# Editing a minibinder against a bacterial DUF2513 protein

The target is a bacterial DUF2513 domain-containing protein.

Target sequence: MKRDWDLLRKQLTDIEAGQDVLADIPDAPKWTDDLTWEAYDDLAKGQRAVEERIAGHLELLIDSGYVEGLQVLRGADNHFSYGVSAPRLTMAGHDLLDTMRSATIWESIKSIARTKGIELTFDAIKALAGYALKHALGA

Starting binder: SRVYPLDNPAQKLAFLLFELSIFLFLRRKYYQEVREARRKGDRDALRRAFERFRQLKRNFARAIRQVTQ

Predicted starting complex, target first:
Amino acid sequence: MKRDWDLLRKQLTDIEAGQDVLADIPDAPKWTDDLTWEAYDDLAKGQRAVEERIAGHLELLIDSGYVEGLQVLRGADNHFSYGVSAPRLTMAGHDLLDTMRSATIWESIKSIARTKGIELTFDAIKALAGYALKHALGA
Amino acid sequence: SRVYPLDNPAQKLAFLLFELSIFLFLRRKYYQEVREARRKGDRDALRRAFERFRQLKRNFARAIRQVTQ
């Protein structure tokens, strides 16, 4: 799964604000008489892809030590369930969000990475945030 | 998708009981697929059924670890 740093930034922001980070997971599609099986199956695959993307990014944050009080649960048939106690950022999660918090700096980081062909990592974001801030202050 | 307040032991048990029911259902299904593949001499179907059963066991073990760790 290719990392979506805008999604990760949104998930960190929502958790900090006490928002329901699962709210964007779409419900399973409903069967209607107007659908063929192929059309229904395409809708179900689409819903699954969206859920797998959201859940997969939450797993990255949890497994990397940025988020706690939340679990992504994979069942015996690989369906998703979610363990929720008190979703919150760790200290490292707060630090990461702080580097990404300014929309202006964040867009600069992404623009610099694209222009220079730099693959974004947590360490690259911190370095580029420092660079972008330095140039903003020196301008 | 199912949401569990996992700071409650009853909810951990509810999750595990649901997953056990899925495991037992699929185990019966895959065992029947193994029997049918053997009867037909279909080596590819037999291999697929064993792999699905092996994956099912791994998935269920993972579900247990997710709420006991």

All structures and binding outcomes here are predictions from a modeled interface, not measurements.

## Round 1: E19L

Binder Glu19, in helix 1, rests against target Gly75 and hydrogen-bonds to the backbone of target Ala76. With leucine there, predicted binding is greatly reduced, so the start remains the baseline. The variant cannot be placed reliably on the target. Leucine's side chain cannot hydrogen-bond, which may explain the loss.

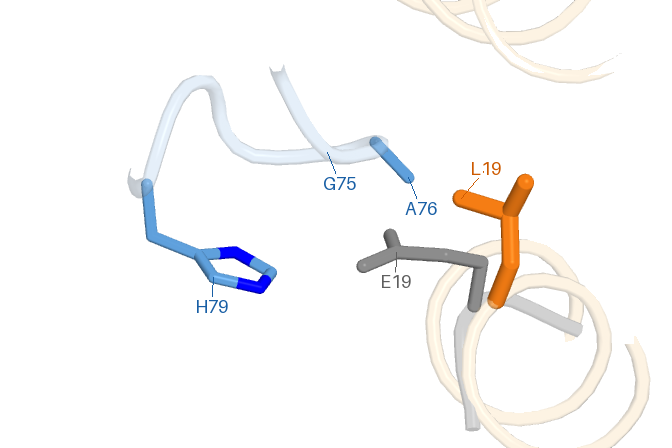
E19L laid onto the earlier pose, with the old side chain gray, the new one orange, and target Gly75, Ala76 and His79 blue. Dashes in these pictures mark polar contacts in a single prediction; the text counts only contacts that most of the models share.

## Round 2: A14L/F18V/R39A

None of these three helix 1 residues touches the target consistently. Computed binding goes up, and all three edits enter the baseline. The replacements make no lasting contacts either, so the interface does not explain the gain.

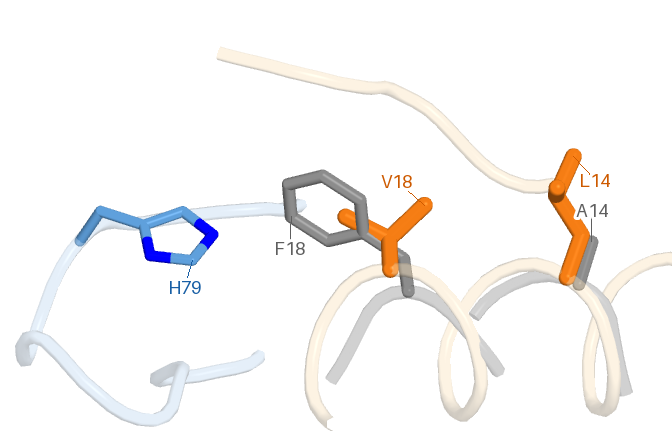
F18V and A14L, shown with target His79.

## Round 3: P5N

Pro5, in the binder's N-terminal loop, grazes target Val84. The predicted effect is positive, and the edit is carried forward. Asn5 only brushes target Val84 and Ser85. Removing proline's rigid ring may help neighboring binder residues pair with the target strand.

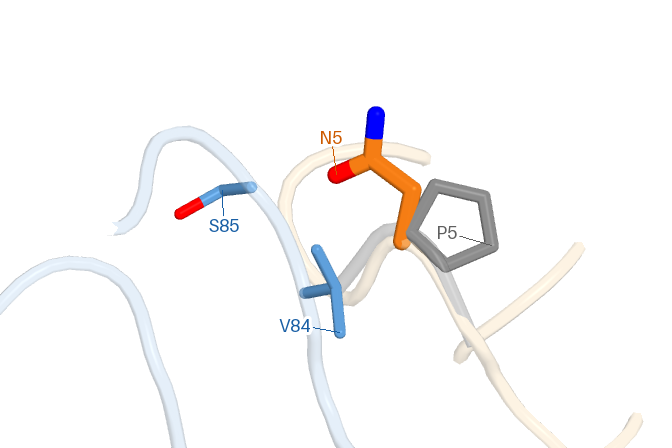
P5N beside target Val84 and Ser85.

## Round 4: L6P/E19D/I22L

Binder Leu6 lies against target Leu73 and Gly83, and binder Ile22 against target Asp77. Binder Glu19 now hydrogen-bonds to target His79 as well as Ala76. The variant badly underperforms in silico and is dropped. No dependable pose emerges. Proline could distort the loop and aspartate shortens the reach of position 19, but their effects cannot be separated.

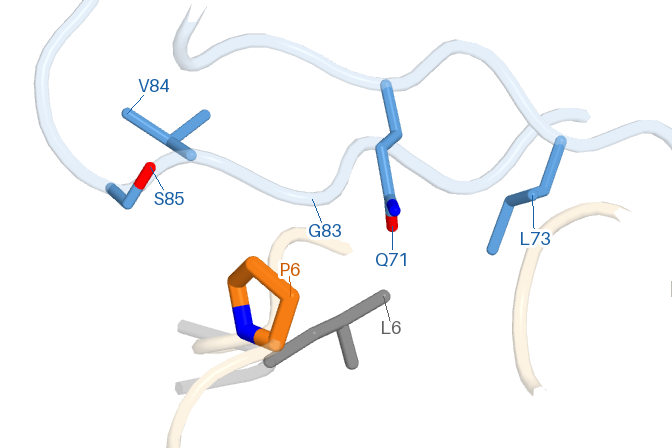
L6P among target Leu73, Gly83 and Val84.

## Round 5: F15H/L56Y

Phe15 in helix 1 contacts target Leu73, while Leu56 in helix 2 contacts target Ala76. This variant is predicted to bind worse, so the baseline stands. His15 trades its packing for a hydrogen bond to target Ser81, and Tyr56 still meets target Ala76. The cost may lie in the lost hydrophobic contact, or in binder Glu19 releasing target His79.

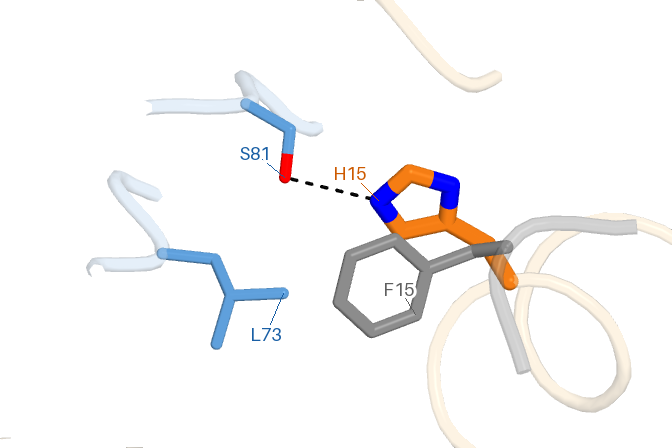
F15H with target Leu73 and Ser81.

## Round 6: R2Y/N59A

Binder Arg2 hydrogen-bonds to target His79 and pairs backbones with target Tyr82. Asn59, in helix 2, hydrogen-bonds to the backbone of target Ala76. Computed binding goes down sharply, and neither edit is kept. Tyr2 preserves the backbone pairing and Ala59 still touches target Ala76, but both side-chain hydrogen bonds vanish. Either loss could matter.

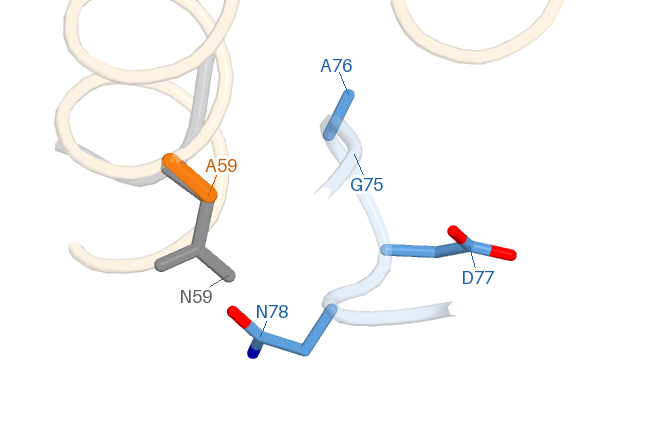
N59A facing target Gly75 through Asn78.

## Round 7: V18E/E19Q

Binder Val18 has no regular partner, whereas binder Glu19 engages target Gly75, Ala76 and His79. Predicted binding is essentially unchanged, and the baseline stays. Gln19 gives up only the bond to target His79, and Glu18 makes no stable contact. This suggests that length and hydrogen bonding matter more than charge at position 19.

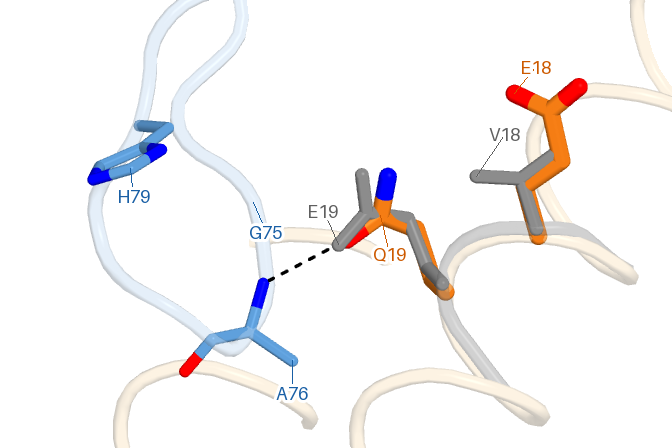
E19Q and V18E with target Gly75, Ala76 and His79.

## Round 8: D7N/E19R

Asp7, in the binder's loop, skims target Ser85, and binder Glu19 holds the target turn around Ala76. The predicted effect is strongly negative, and the edits are discarded. Asn7 bonds to the backbone of target Ser85, while Arg19 reaches target Gln71, Val72 and Leu73 in a shifted pose. Long, positive arginine probably fits poorly at the turn, though it is not tested alone.

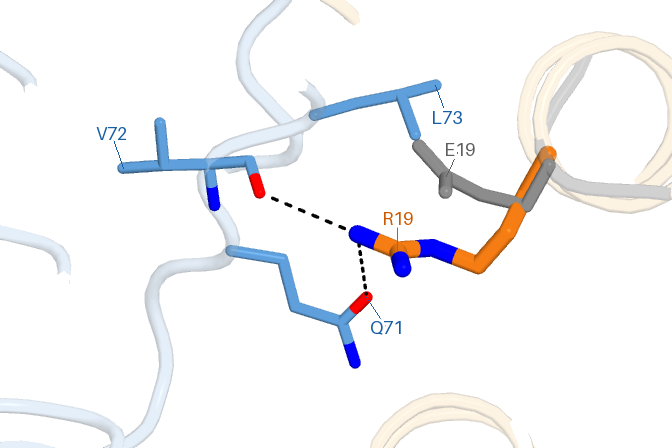
E19R near target Gln71, Val72 and Leu73, with the old binder laid onto the new pose.

## Round 9: E19D/L56I/R62M

Binder Glu19 and Leu56 both meet target Ala76. Arg62, in helix 2, lies along target Arg74 and hydrogen-bonds to target Gly75 and Asn78. Predicted binding is severely reduced, leaving the baseline in place. Asp19 retains the bond to target Ala76, but Ile56 scarcely reaches that residue and Met62 has no consistent partner. Arginine's hydrogen bonds may be worth more than relief from a nearby positive charge.

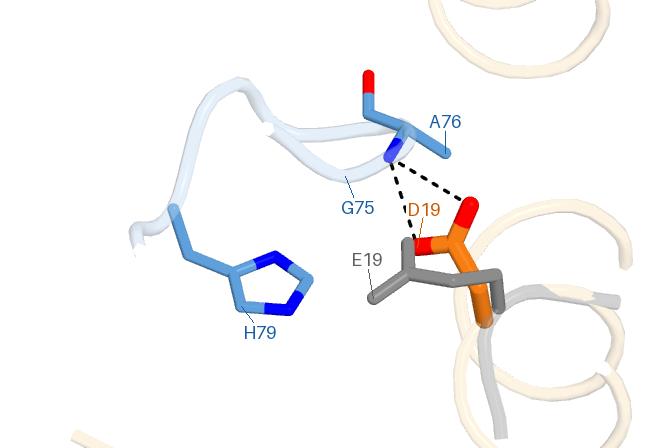
E19D beside target Gly75, Ala76 and His79.

## Round 10: V3R

Val3, in the binder's loop, sits against target Val84. Computed binding holds about level, and valine stays. Arg3 touches target Leu22 and Val84 and forms a salt bridge with target Asp20. The cost of stripping water from the charges may offset that bridge, as may binder Gln66 losing its bond to target Val72.

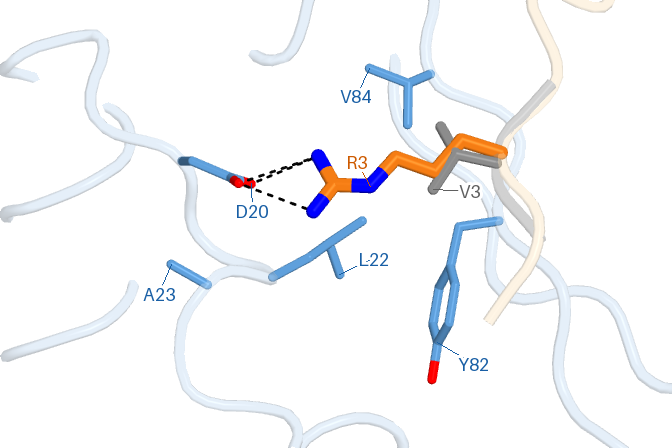
V3R with target Asp20, Leu22 and Val84.

## Round 11: R2K/N59F/Q66F

Binder Arg2 bonds to target His79, and binder Asn59 to target Ala76. Gln66, late in helix 2, hydrogen-bonds to target Gln71 and the backbone of target Val72 and Arg74. The variant is predicted to bind far worse and is set aside. Lys2 keeps only its backbone pairing. Both phenylalanines find packing around target Leu73, but binder Glu19 loses target Gly75 and Ala76. Added hydrophobic contact apparently cannot replace the missing hydrogen bonds.

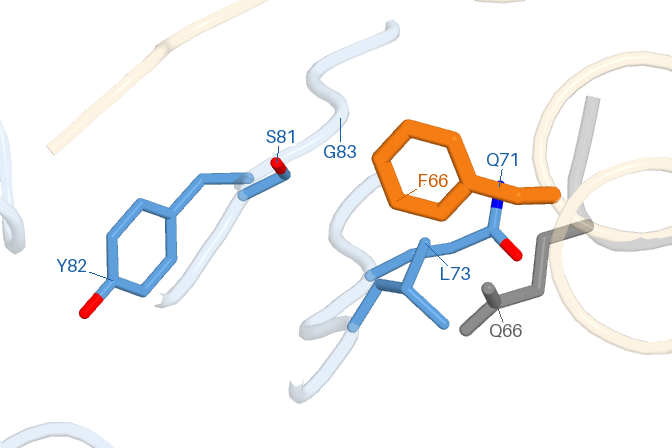
Q66F among target Gln71, Leu73, Tyr82 and Gly83, with the old binder laid onto the new pose.

## Round 12: R2D/E19R/Q66R

Binder Arg2 and Glu19 both bond to target His79, while binder Gln66 grips the target strand around Leu73. Computed binding drops steeply, and nothing is carried forward. Asp2 retains just its backbone pairing, Arg19 moves to target Gln71 and Leu73, and Arg66 hardly reaches the target. The pose shifts as in round 8, making the shared E19R a plausible contributor.

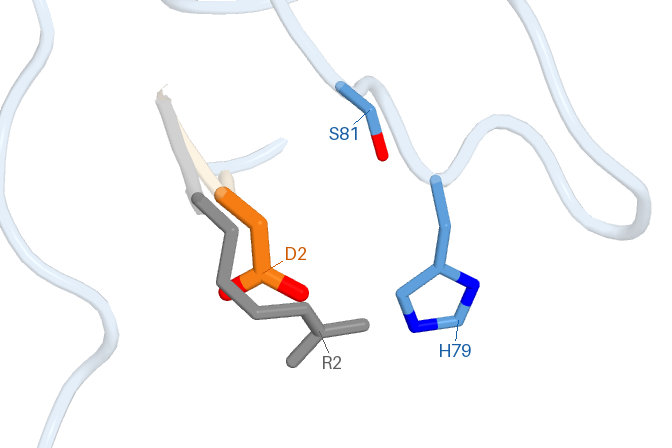
R2D with target His79 and Ser81.

## Round 13: F23Y

Phe23, in helix 1, makes glancing contact with target Ala76. The predicted effect is neutral, so the baseline is retained. Tyr23 makes the same faint contact, and its hydroxyl seems to find no partner on the target.

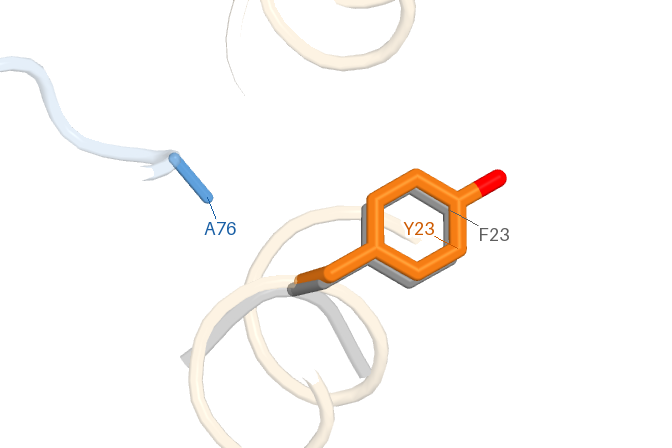
F23Y near target Ala76.

## Round 14: V3W/A63D

Binder Val3 contacts target Val84, and Ala63 in helix 2 nestles against target Gly75. The pair underperforms in silico by a wide margin and is dropped. Trp3 covers target Tyr82 and Val84, Asp63 merely grazes target Arg74 and Gly75, and binder Gln66 loses its bond to target Arg74. A charge in alanine's snug space is a likely problem, although tryptophan's bulk could contribute.

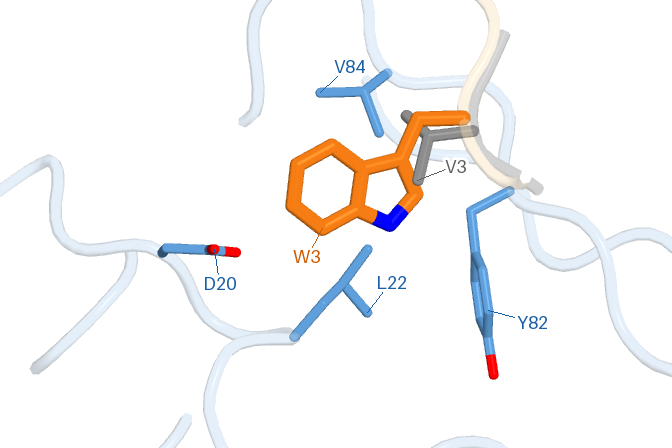
V3W with target Leu22, Tyr82 and Val84.

## Round 15: N59V

Binder Asn59 both touches target Ala76 and hydrogen-bonds to its backbone. This single edit greatly reduces predicted binding and is not kept. Val59 leans on target Gly75 and Ala76 without that bond, and binder Glu19 and Arg62 lose their contacts with target Gly75. Consistent with rounds 6 and 11, asparagine's amide seems to anchor the turn in a way nonpolar side chains cannot.

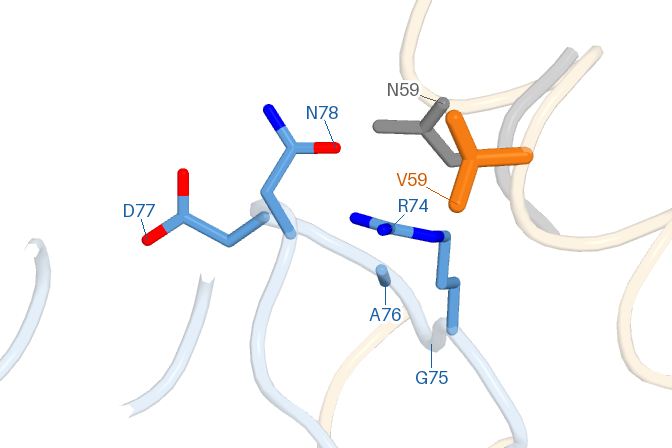
N59V facing target Arg74 through Asn78.

## Round 16: F15Y/F50K/E51A

Binder Phe15 rests on target Leu73, while binder Phe50 and Glu51, in helix 2, have no persistent target contacts. Predicted binding is about the same, and the baseline stands. Tyr15 preserves the packing, and Lys50 and Ala51 remain unengaged. Set beside histidine in round 5, this suggests that a six-membered aromatic ring suits position 15.

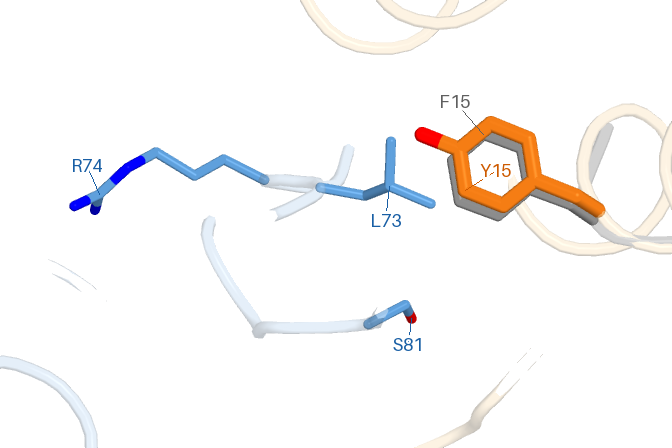
F15Y with target Leu73, Arg74 and Ser81.

## Round 17: V18F/Y30F

Neither Val18 nor Tyr30, both in helix 1, holds a contact with the target. Predicted binding is improved, and this variant becomes the baseline. The restored Phe18 brushes target His79, and Phe30 settles against target Trp37. Binder Phe15, Ile22 and Phe25 gain packing with target Ser81, His79 and Trp31, respectively, though some contacts elsewhere are lost. Removing the hydroxyl may help helix 1 lie against the target's tryptophans, but neither edit is isolated.

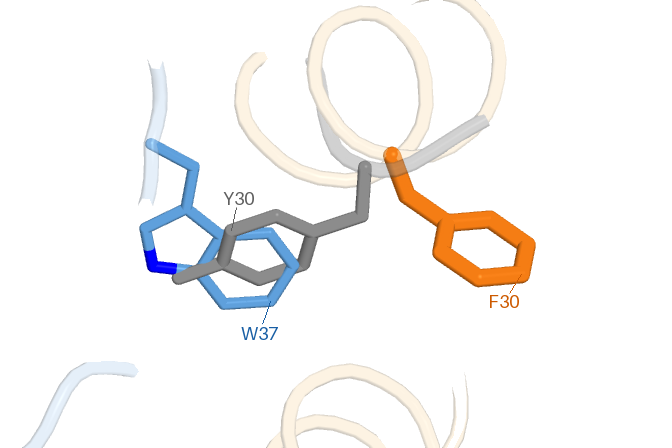
Y30F beside target Trp37, with the old binder laid onto the new pose.

## The resulting design

The best design is that of round 17. It carries P5N/A14L/Y30F/R39A and is predicted to bind far better than the start, with a confidently modeled interface.

Final binder: SRVYNLDNPAQKLLFLLFELSIFLFLRRKFYQEVREARAKGDRDALRRAFERFRQLKRNFARAIRQVTQ

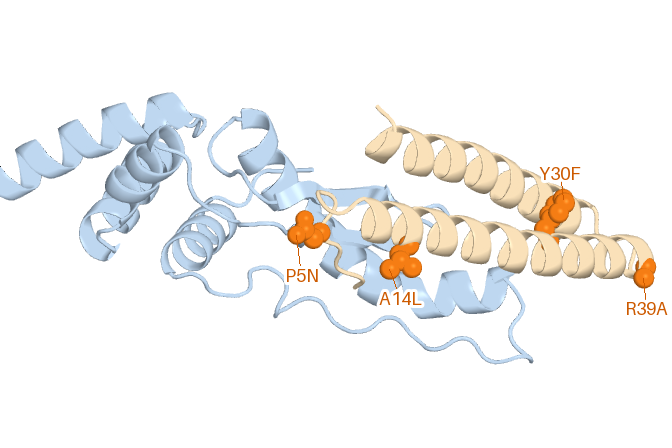
The final complex, with the target pale blue, the binder pale orange and side chains that differ from the start as orange spheres.

## What this target wants

The predictions favor polar side chains that hydrogen-bond to the target backbone from Arg74 to Ala76. On the binder, that means asparagine at 59 and glutamate, or probably glutamine, at 19. Combined edits also support Arg62, Gln66 and a small residue at 63.

Binder residues 2 and 4 pair backbones with target Tyr82 and Val84, and asparagine is favored over proline at neighboring position 5. Hydrophobic packing completes the modeled site: binder Leu6 and Phe15 cover target Leu73, and binder Phe25, Leu26, Phe30 and Leu56 meet the patch formed by target Trp31 and Trp37. Nearby, binder Arg48 and Arg52 form salt bridges with target Glu38, though no round tests them.

Above all, the predictions argue against nonpolar replacements at binder positions 19 and 59. Less directly, they disfavor arginine or aspartate at 19, proline at 6 and aspartate at 63. Extra packing or a new salt bridge does not by itself improve predicted binding, so the hydrogen bonds to the target backbone should be preserved first.